User: The target is a PDZ domain-containing protein from ticks (Ixodidae), possibly just one domain of it, and the binder is a nanobody.

Target sequence: MDGRMRVTVRRTKPVLGIAIEGGNNTSQQLPRIISIHDSGAASEAGGLQTGHVILEVQGVSTRRMSHGHVAKMIADAYYGSPGGVSLLVGQGPARPRRQSVMIVDD

Starting nanobody: QVQLQESGGGLVQPGGSLRLSCAASGSFSKDAVMGWYRQAPGKQREPVAISEVLGGTFYAEPVKGRFTISRDNAQNKVYLQMNSLKPEDTAVYYCWLYDFRGVSESWGQGTQVTVSS

Folding the sequences together gives this model.
């Protein structure tokens, strides 16, 4: 339960640099971080990891948000002000082995 | 090196429309972030619309509902459809690209948009 943490990614770089999957309209009902670009603000801020489930964006629960809705809220927060975006994240379901991880790179 | 060339700016009456185009050439990744910024006289350059491939699309508040960004990945172009233009939209509009591979921003030369009453 208390594996949750709140990460604020201020707009210190031109781009946020995360990719997400999932949302209420998909089989991955809670959105999940699938990659973090090394050159983006998310990587610089630290705290976020591939596999993290995004529980809140700007204090608003993601449970009823479609993928597009979550993506839009995150973009609006990050690009709309220097204060950036605040995410509450937690660990996804336990992965028995090859977890959470991006095994294949582009 | 990435090069960006804007076109489609001009003089238009309030309420009118313009479509800006930006052709990107050079080497950049498929997940490059593209968008449009603008700079009015005496003001700082500000984001107008930003399109992330795997993220969302951002529109600045003054342009929401009036401007639409779109991409043609086959031709490496990005567009900004500007409707219901207002005098406050008068600015130089810059195409912008951020390439994660090179960790670099690229800017176009800018195209002037003037909305005169």

Where does the nanobody sit?

Expert: It spans a target helix carrying Y79, a strand carrying A19, and loops carrying P14, V15, H37 and S39. Numbering runs sequentially along each chain, without an antibody scheme. All structures and all gains or losses in binding here are computed, and none has been checked by measurement.

User: Each round mutates the nanobody, starting from the best design so far. What comes of I50->V + F58->H, both in CDR2?

Expert: Predicted affinity is lower. I50 and F58 both rest against target Y79, and F58 also meets G80. Smaller side chains may cover that patch less well, but the variant has no reliable pose to show it. The starting design stays.

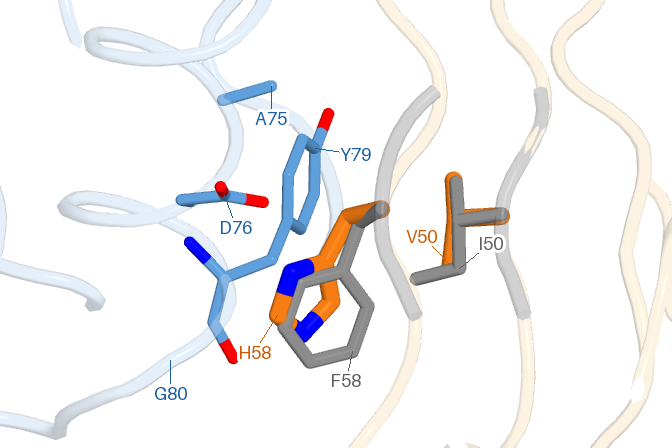
I50->V + F58->H near target Y79 and G80, with old side chains gray, new ones orange and target residues blue. In every panel, a dashed line is a polar contact in that particular model; the discussion ignores those that don't recur across predictions.

User: And D31->E in CDR1 + I50->V?

Expert: This is a poorer predicted binder, so it is dropped. Originally D31 hydrogen-bonds to target H37 and I50 touches Y79. One side chain lengthens and the other shortens, but their new contacts are uncertain.

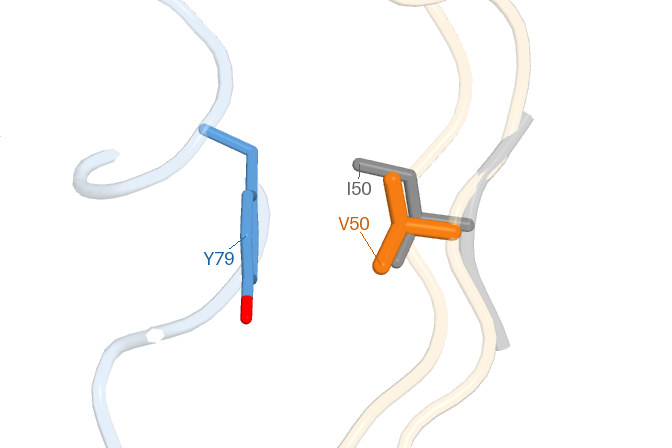
I50->V beside target Y79.

User: What about E52->Y + F58->I in CDR2?

Expert: The pair is computed to be unfavorable and is not kept. It replaces the glutamate that hydrogen-bonds to target Y79 and the ring lying against Y79 and G80. With no dependable pose, the cause remains open.

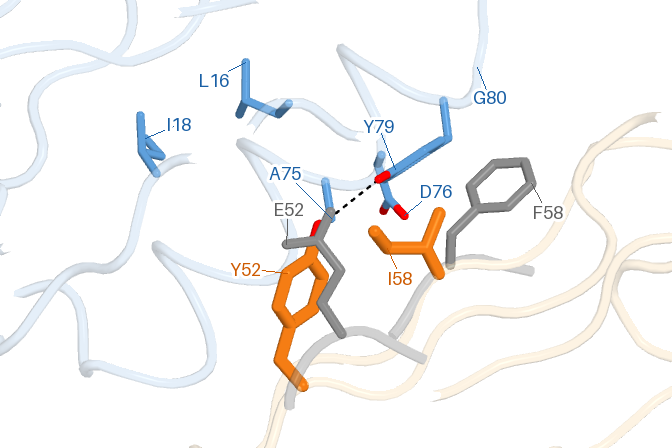
E52->Y + F58->I near target A75, D76, Y79 and G80.

User: How does E52->N + L54->F fare?

Expert: Predicted affinity is lower, and the starting design remains. Asparagine may be too short for E52's bond to target Y79, and phenylalanine is bulkier than the leucine against A19. These are guesses, since the variant cannot be placed confidently.

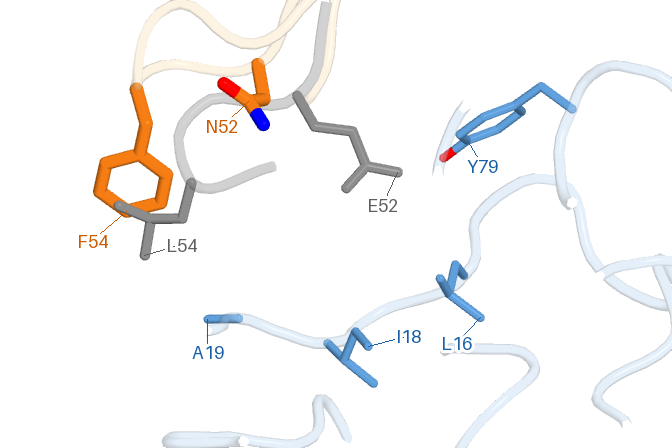
E52->N + L54->F, laid onto the earlier design's pose, near target A19 and Y79.

User: Next is G55->L in CDR2 + V103->D in CDR3.

Expert: Predicted affinity is much higher, making this the best design so far. G55 only grazes target A71, whereas leucine reaches I20, I74 and A75, probably burying nonpolar surface between strand and helix. D103 keeps valine's contact with target S39 and adds a salt bridge to K13. The nanobody's E52 also trades its close fit against Y79 for a hydrogen bond to the G17 backbone. Either mutation could contribute.

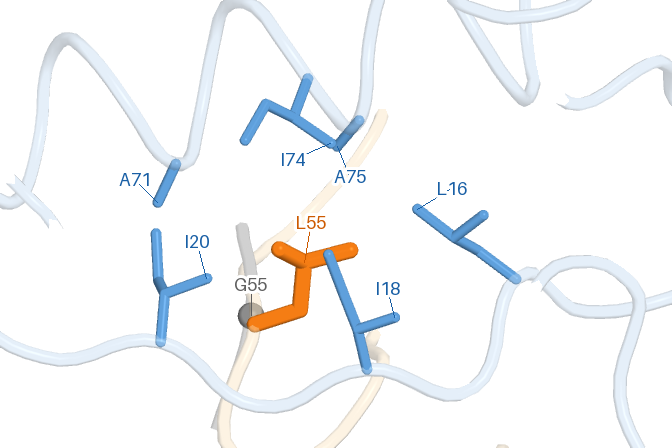
G55->L among target I20, A71, I74 and A75.

User: What does S29->G in CDR1 + G56->A in CDR2 do?

Expert: It gives a better predicted binder, and both mutations carry forward. Position 29 has no lasting target contact either way, while alanine's methyl group brings position 56 against target A71. That contact is a plausible reason, though a change in CDR1 flexibility could also matter.

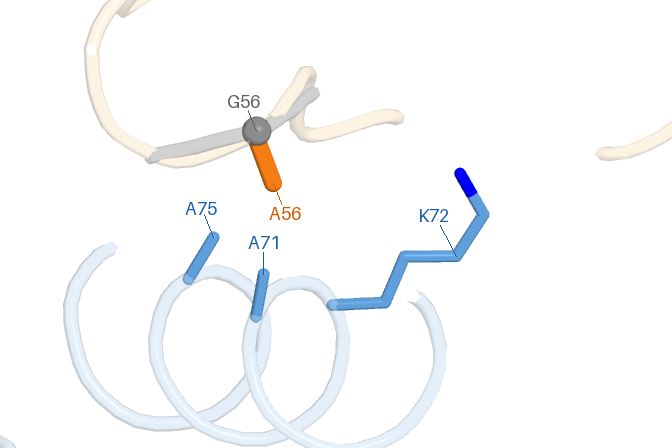
G56->A near target A71, K72 and A75.

User: And L55->G + F100->L, the latter in CDR3?

Expert: This is computed to be strongly unfavorable and is discarded. Glycine gives up leucine's contacts with target I20, A71, I74 and A75. L100 still meets V15 and H37 but no longer G17. The nanobody also loses hydrogen bonds from D31 to H37 and from E52 to G17, so the damage appears to spread.

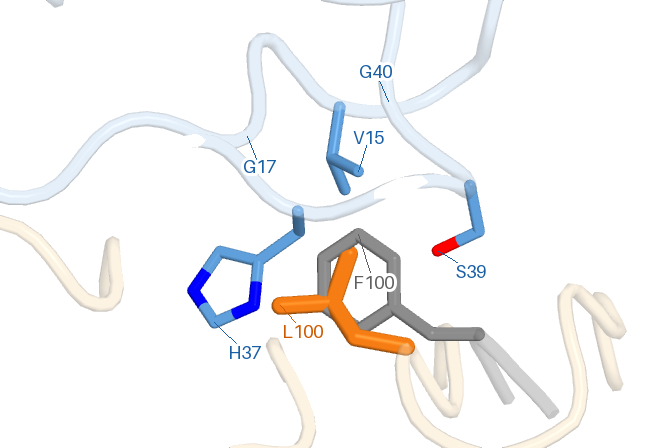
F100->L near target V15, G17, H37 and S39.

User: What happens with V33->L in CDR1 + I50->L?

Expert: Predicted affinity is far lower, so neither stays. The leucines keep the same target partners, V15 and Y79 respectively, and the only listed loss is the bond from the nanobody's E52 to the G17 backbone. Losing the beta-branched shapes may disturb the fit, but the contacts explain little of so large a drop.

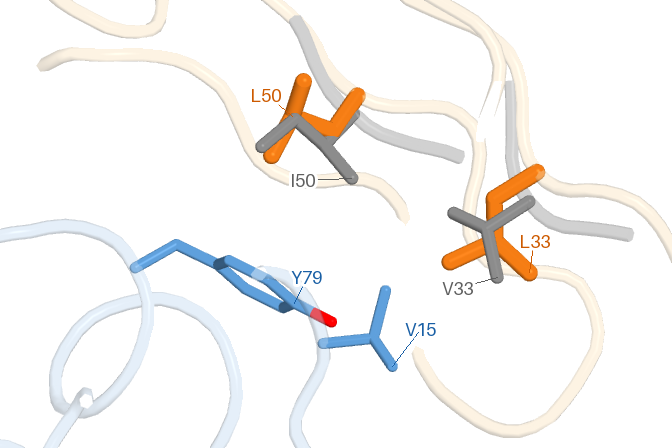
V33->L + I50->L beside target V15 and Y79.

User: How about E52->Y + L55->A?

Expert: It is a much poorer predicted binder and is set aside. Tyrosine replaces the carboxylate that bonds to target G17 and Y79, while alanine offers less to the nonpolar patch around I74. Both could hurt, though the new pose is too uncertain to interpret.

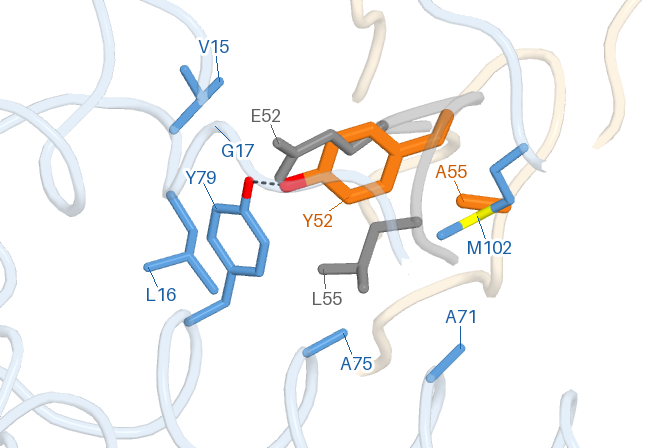
E52->Y + L55->A near target G17, A71, A75 and Y79.

User: And E52->L + D103->R?

Expert: Predicted affinity falls sharply, and the pair is dropped. L52 touches target Y79, but its side chain cannot hydrogen-bond. R103 forms a salt bridge with target D38 in place of the one to K13. The pose shifts, separating the nanobody's D31 from H37 and its L55 from I20 and A71. The new charge pair apparently cannot compensate.

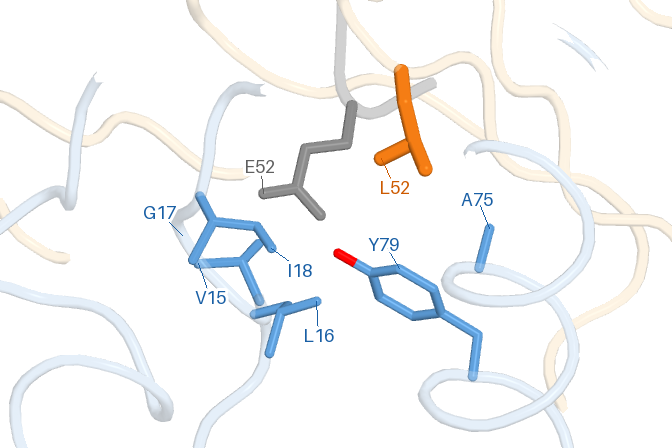
E52->L near target G17, I18 and Y79.

User: What of A56->M + F100->H?

Expert: These are computed to be very unfavorable, so the best design so far stands. M56 meets target A71, just as alanine does. H100 adds a hydrogen bond to S39 but leaves V15 and G17, suggesting that a polar ring suits this spot less well. The nanobody's E52 also loses G17, and its L55 loses A75.

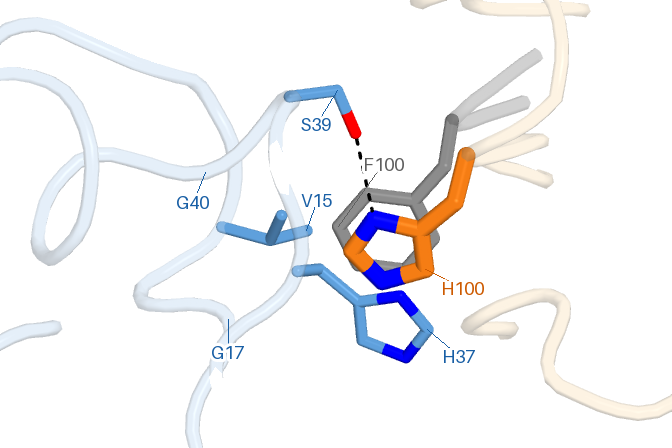
F100->H near target V15, G17, H37 and S39.

User: Then L54->N + D103->S?

Expert: Predicted affinity is about the same, and the pair is not adopted. N54 stays against target A19 and gains a backbone-to-backbone hydrogen bond with I20. S103 forfeits the K13 salt bridge and only brushes S39. The effects may cancel, or both may be small.

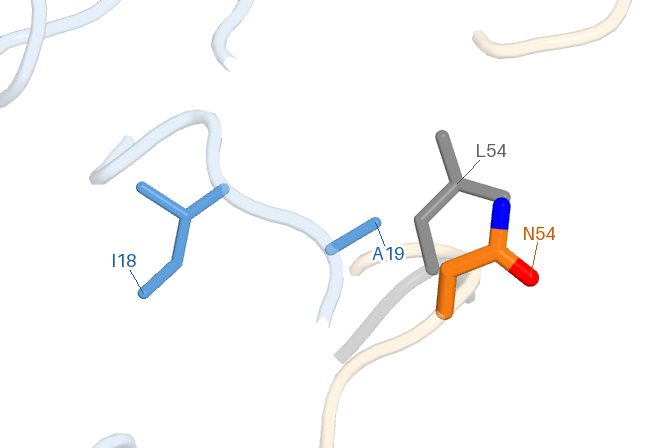
L54->N beside target I18 and A19.

User: What follows from D31->L + L55->I?

Expert: The result is a far poorer predicted binder, which is discarded. L31 cannot keep aspartate's hydrogen bond to target H37 and hardly reaches it. I55 retains I20, A71 and I74 but misses A75, and the nanobody's E52 loses its bond to G17. Lost polar bonds and altered branching may both matter.

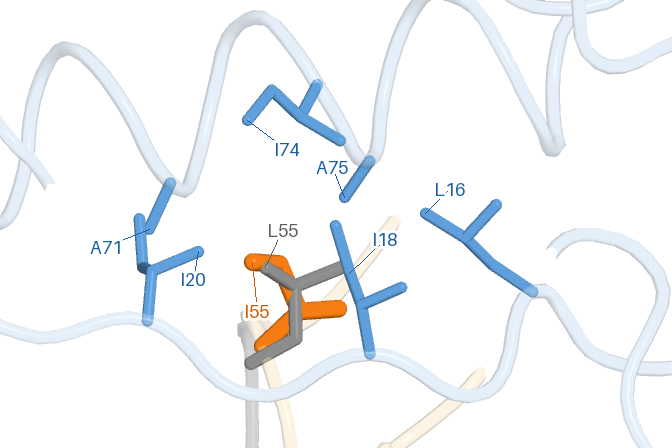
L55->I among target I20, A71, I74 and A75.

User: And D31->Y + L55->E?

Expert: Predicted affinity is much lower, so neither is kept. The aspartate bonded to target H37 becomes a bulky ring, and the leucine facing I20 and I74 becomes charged. Burying a charge there would probably be costly, but no trustworthy pose confirms this.

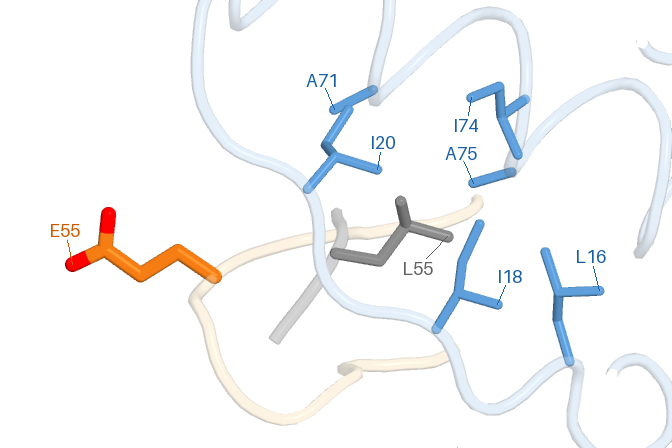
L55->E, laid onto the earlier design's pose, near target I20, A71, I74 and A75.

User: How does E52->I + F58->Y turn out?

Expert: It is computed to be unfavorable and goes no further. I52 leans on target Y79 without glutamate's hydrogen bonds to Y79 and G17. Y58 keeps phenylalanine's contacts with D76, Y79 and G80 and adds A75, which the nanobody's L55 loses. The missing hydrogen bonds seem the likelier cost.

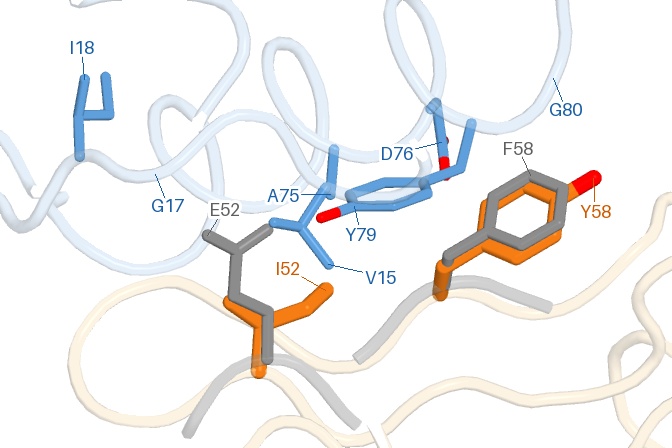
E52->I + F58->Y near target G17, A75, D76 and Y79.

User: What about A56->G + F58->H?

Expert: This is a poorer predicted binder, also dropped. The nanobody's positions 55 and 56 both lose target A71. H58 gains A75 and a hydrogen bond to D76 but leaves G80, while L54 gains a backbone bond to I20. The added bonds seemingly do not repay the reduced cover of the helix.

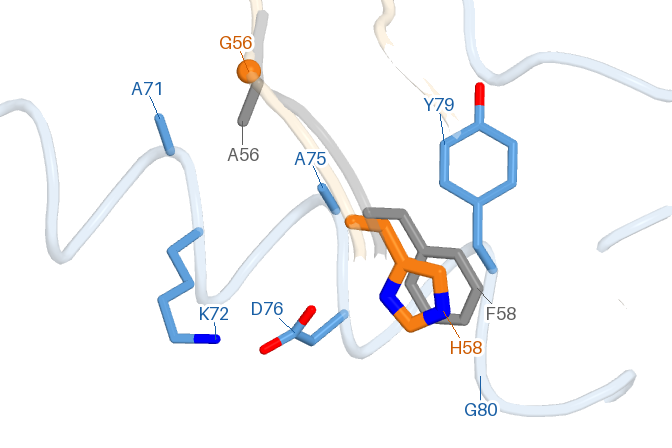
A56->G + F58->H near target A71, D76, Y79 and G80.

User: And L54->G + F58->Y?

Expert: Predicted affinity is higher, so this becomes the best design so far. G54 exchanges leucine's contact with target A19 for a backbone hydrogen bond to I20, the way PDZ strands typically hold peptides. Y58 again extends its reach to A75, although the nanobody's L55 loses I20 and A71. That backbone bond and that tyrosine have each appeared without an overall gain, so neither can take sole credit.

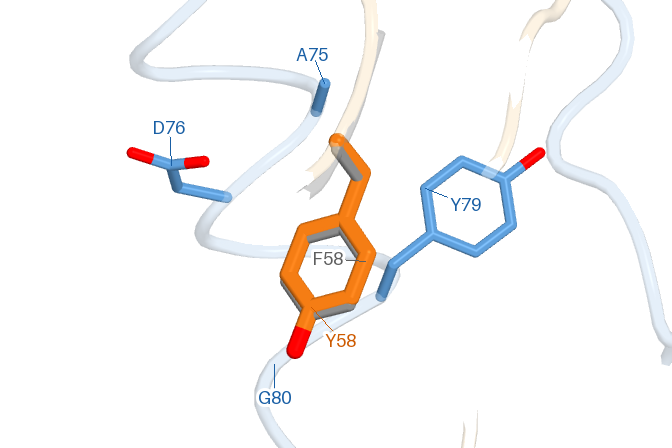
F58->Y against target A75, D76, Y79 and G80.

User: What does K30->S in CDR1 + Y98->F in CDR3 bring?

Expert: Predicted affinity is essentially unchanged, and the pair is not taken up. Neither residue at position 30 holds a target contact. F98 keeps P14 and V15 and touches S39, but lacks tyrosine's hydrogen bond to the S39 backbone. The ring probably matters more than its hydroxyl.

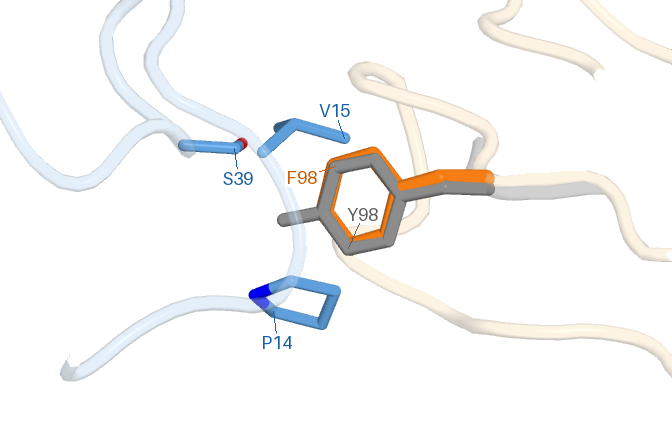
Y98->F near target P14, V15 and S39.

User: Which design is best overall?

Expert: The one carrying S29->G + L54->G + G55->L + G56->A + F58->Y + V103->D. It is a far better predicted binder than the start, with a confidently modelled interface.

Final nanobody: QVQLQESGGGLVQPGGSLRLSCAASGSFGKDAVMGWYRQAPGKQREPVAISEVGLATYYAEPVKGRFTISRDNAQNKVYLQMNSLKPEDTAVYYCWLYDFRGDSESWGQGTQVTVSS

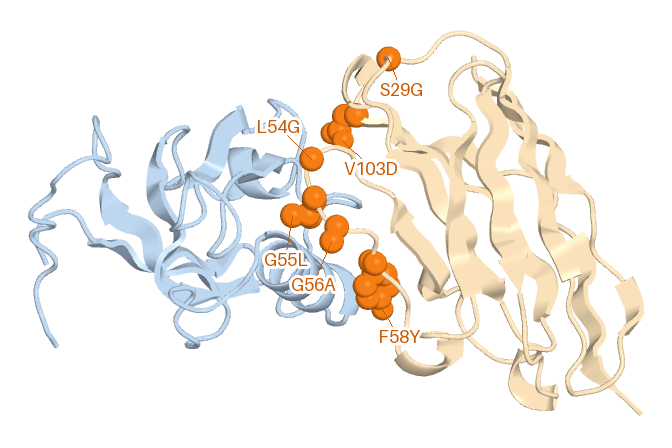
The whole final complex, with the target pale blue, the nanobody pale orange and side chains that differ from the start as orange spheres.

User: So what does this target want from a binder?

Expert: Mutations come in pairs, so preferences at single positions are inferences. Along the target's helix, the predictions favor nonpolar cover from CDR2: leucine at 55 against I74 and A75, alanine at 56 against A71 and K72, isoleucine at 50 against Y79, and tyrosine at 58 across A75, D76, Y79 and G80. They also favor glutamate at 52, bonding to G17 and Y79, and accommodate glycine at 54, whose backbone pairs with I20.

On the target's loops, they favor aspartate at 31 for H37, valine at 33 for V15, phenylalanine at 100 over V15, G17 and H37, and tyrosine or phenylalanine at 98 for P14 and V15. Aspartate at 103 suits K13, though that bridge may be dispensable. The nanobody's W96 against V15, E105 against P14 and framework K64 paired with D76 are untested.

The predictions argue against replacing the nanobody's D31, I50, E52, L55 or F100, even with similar residues, and against histidine at 58 or arginine at 103, since every variant with such a change is a poorer predicted binder.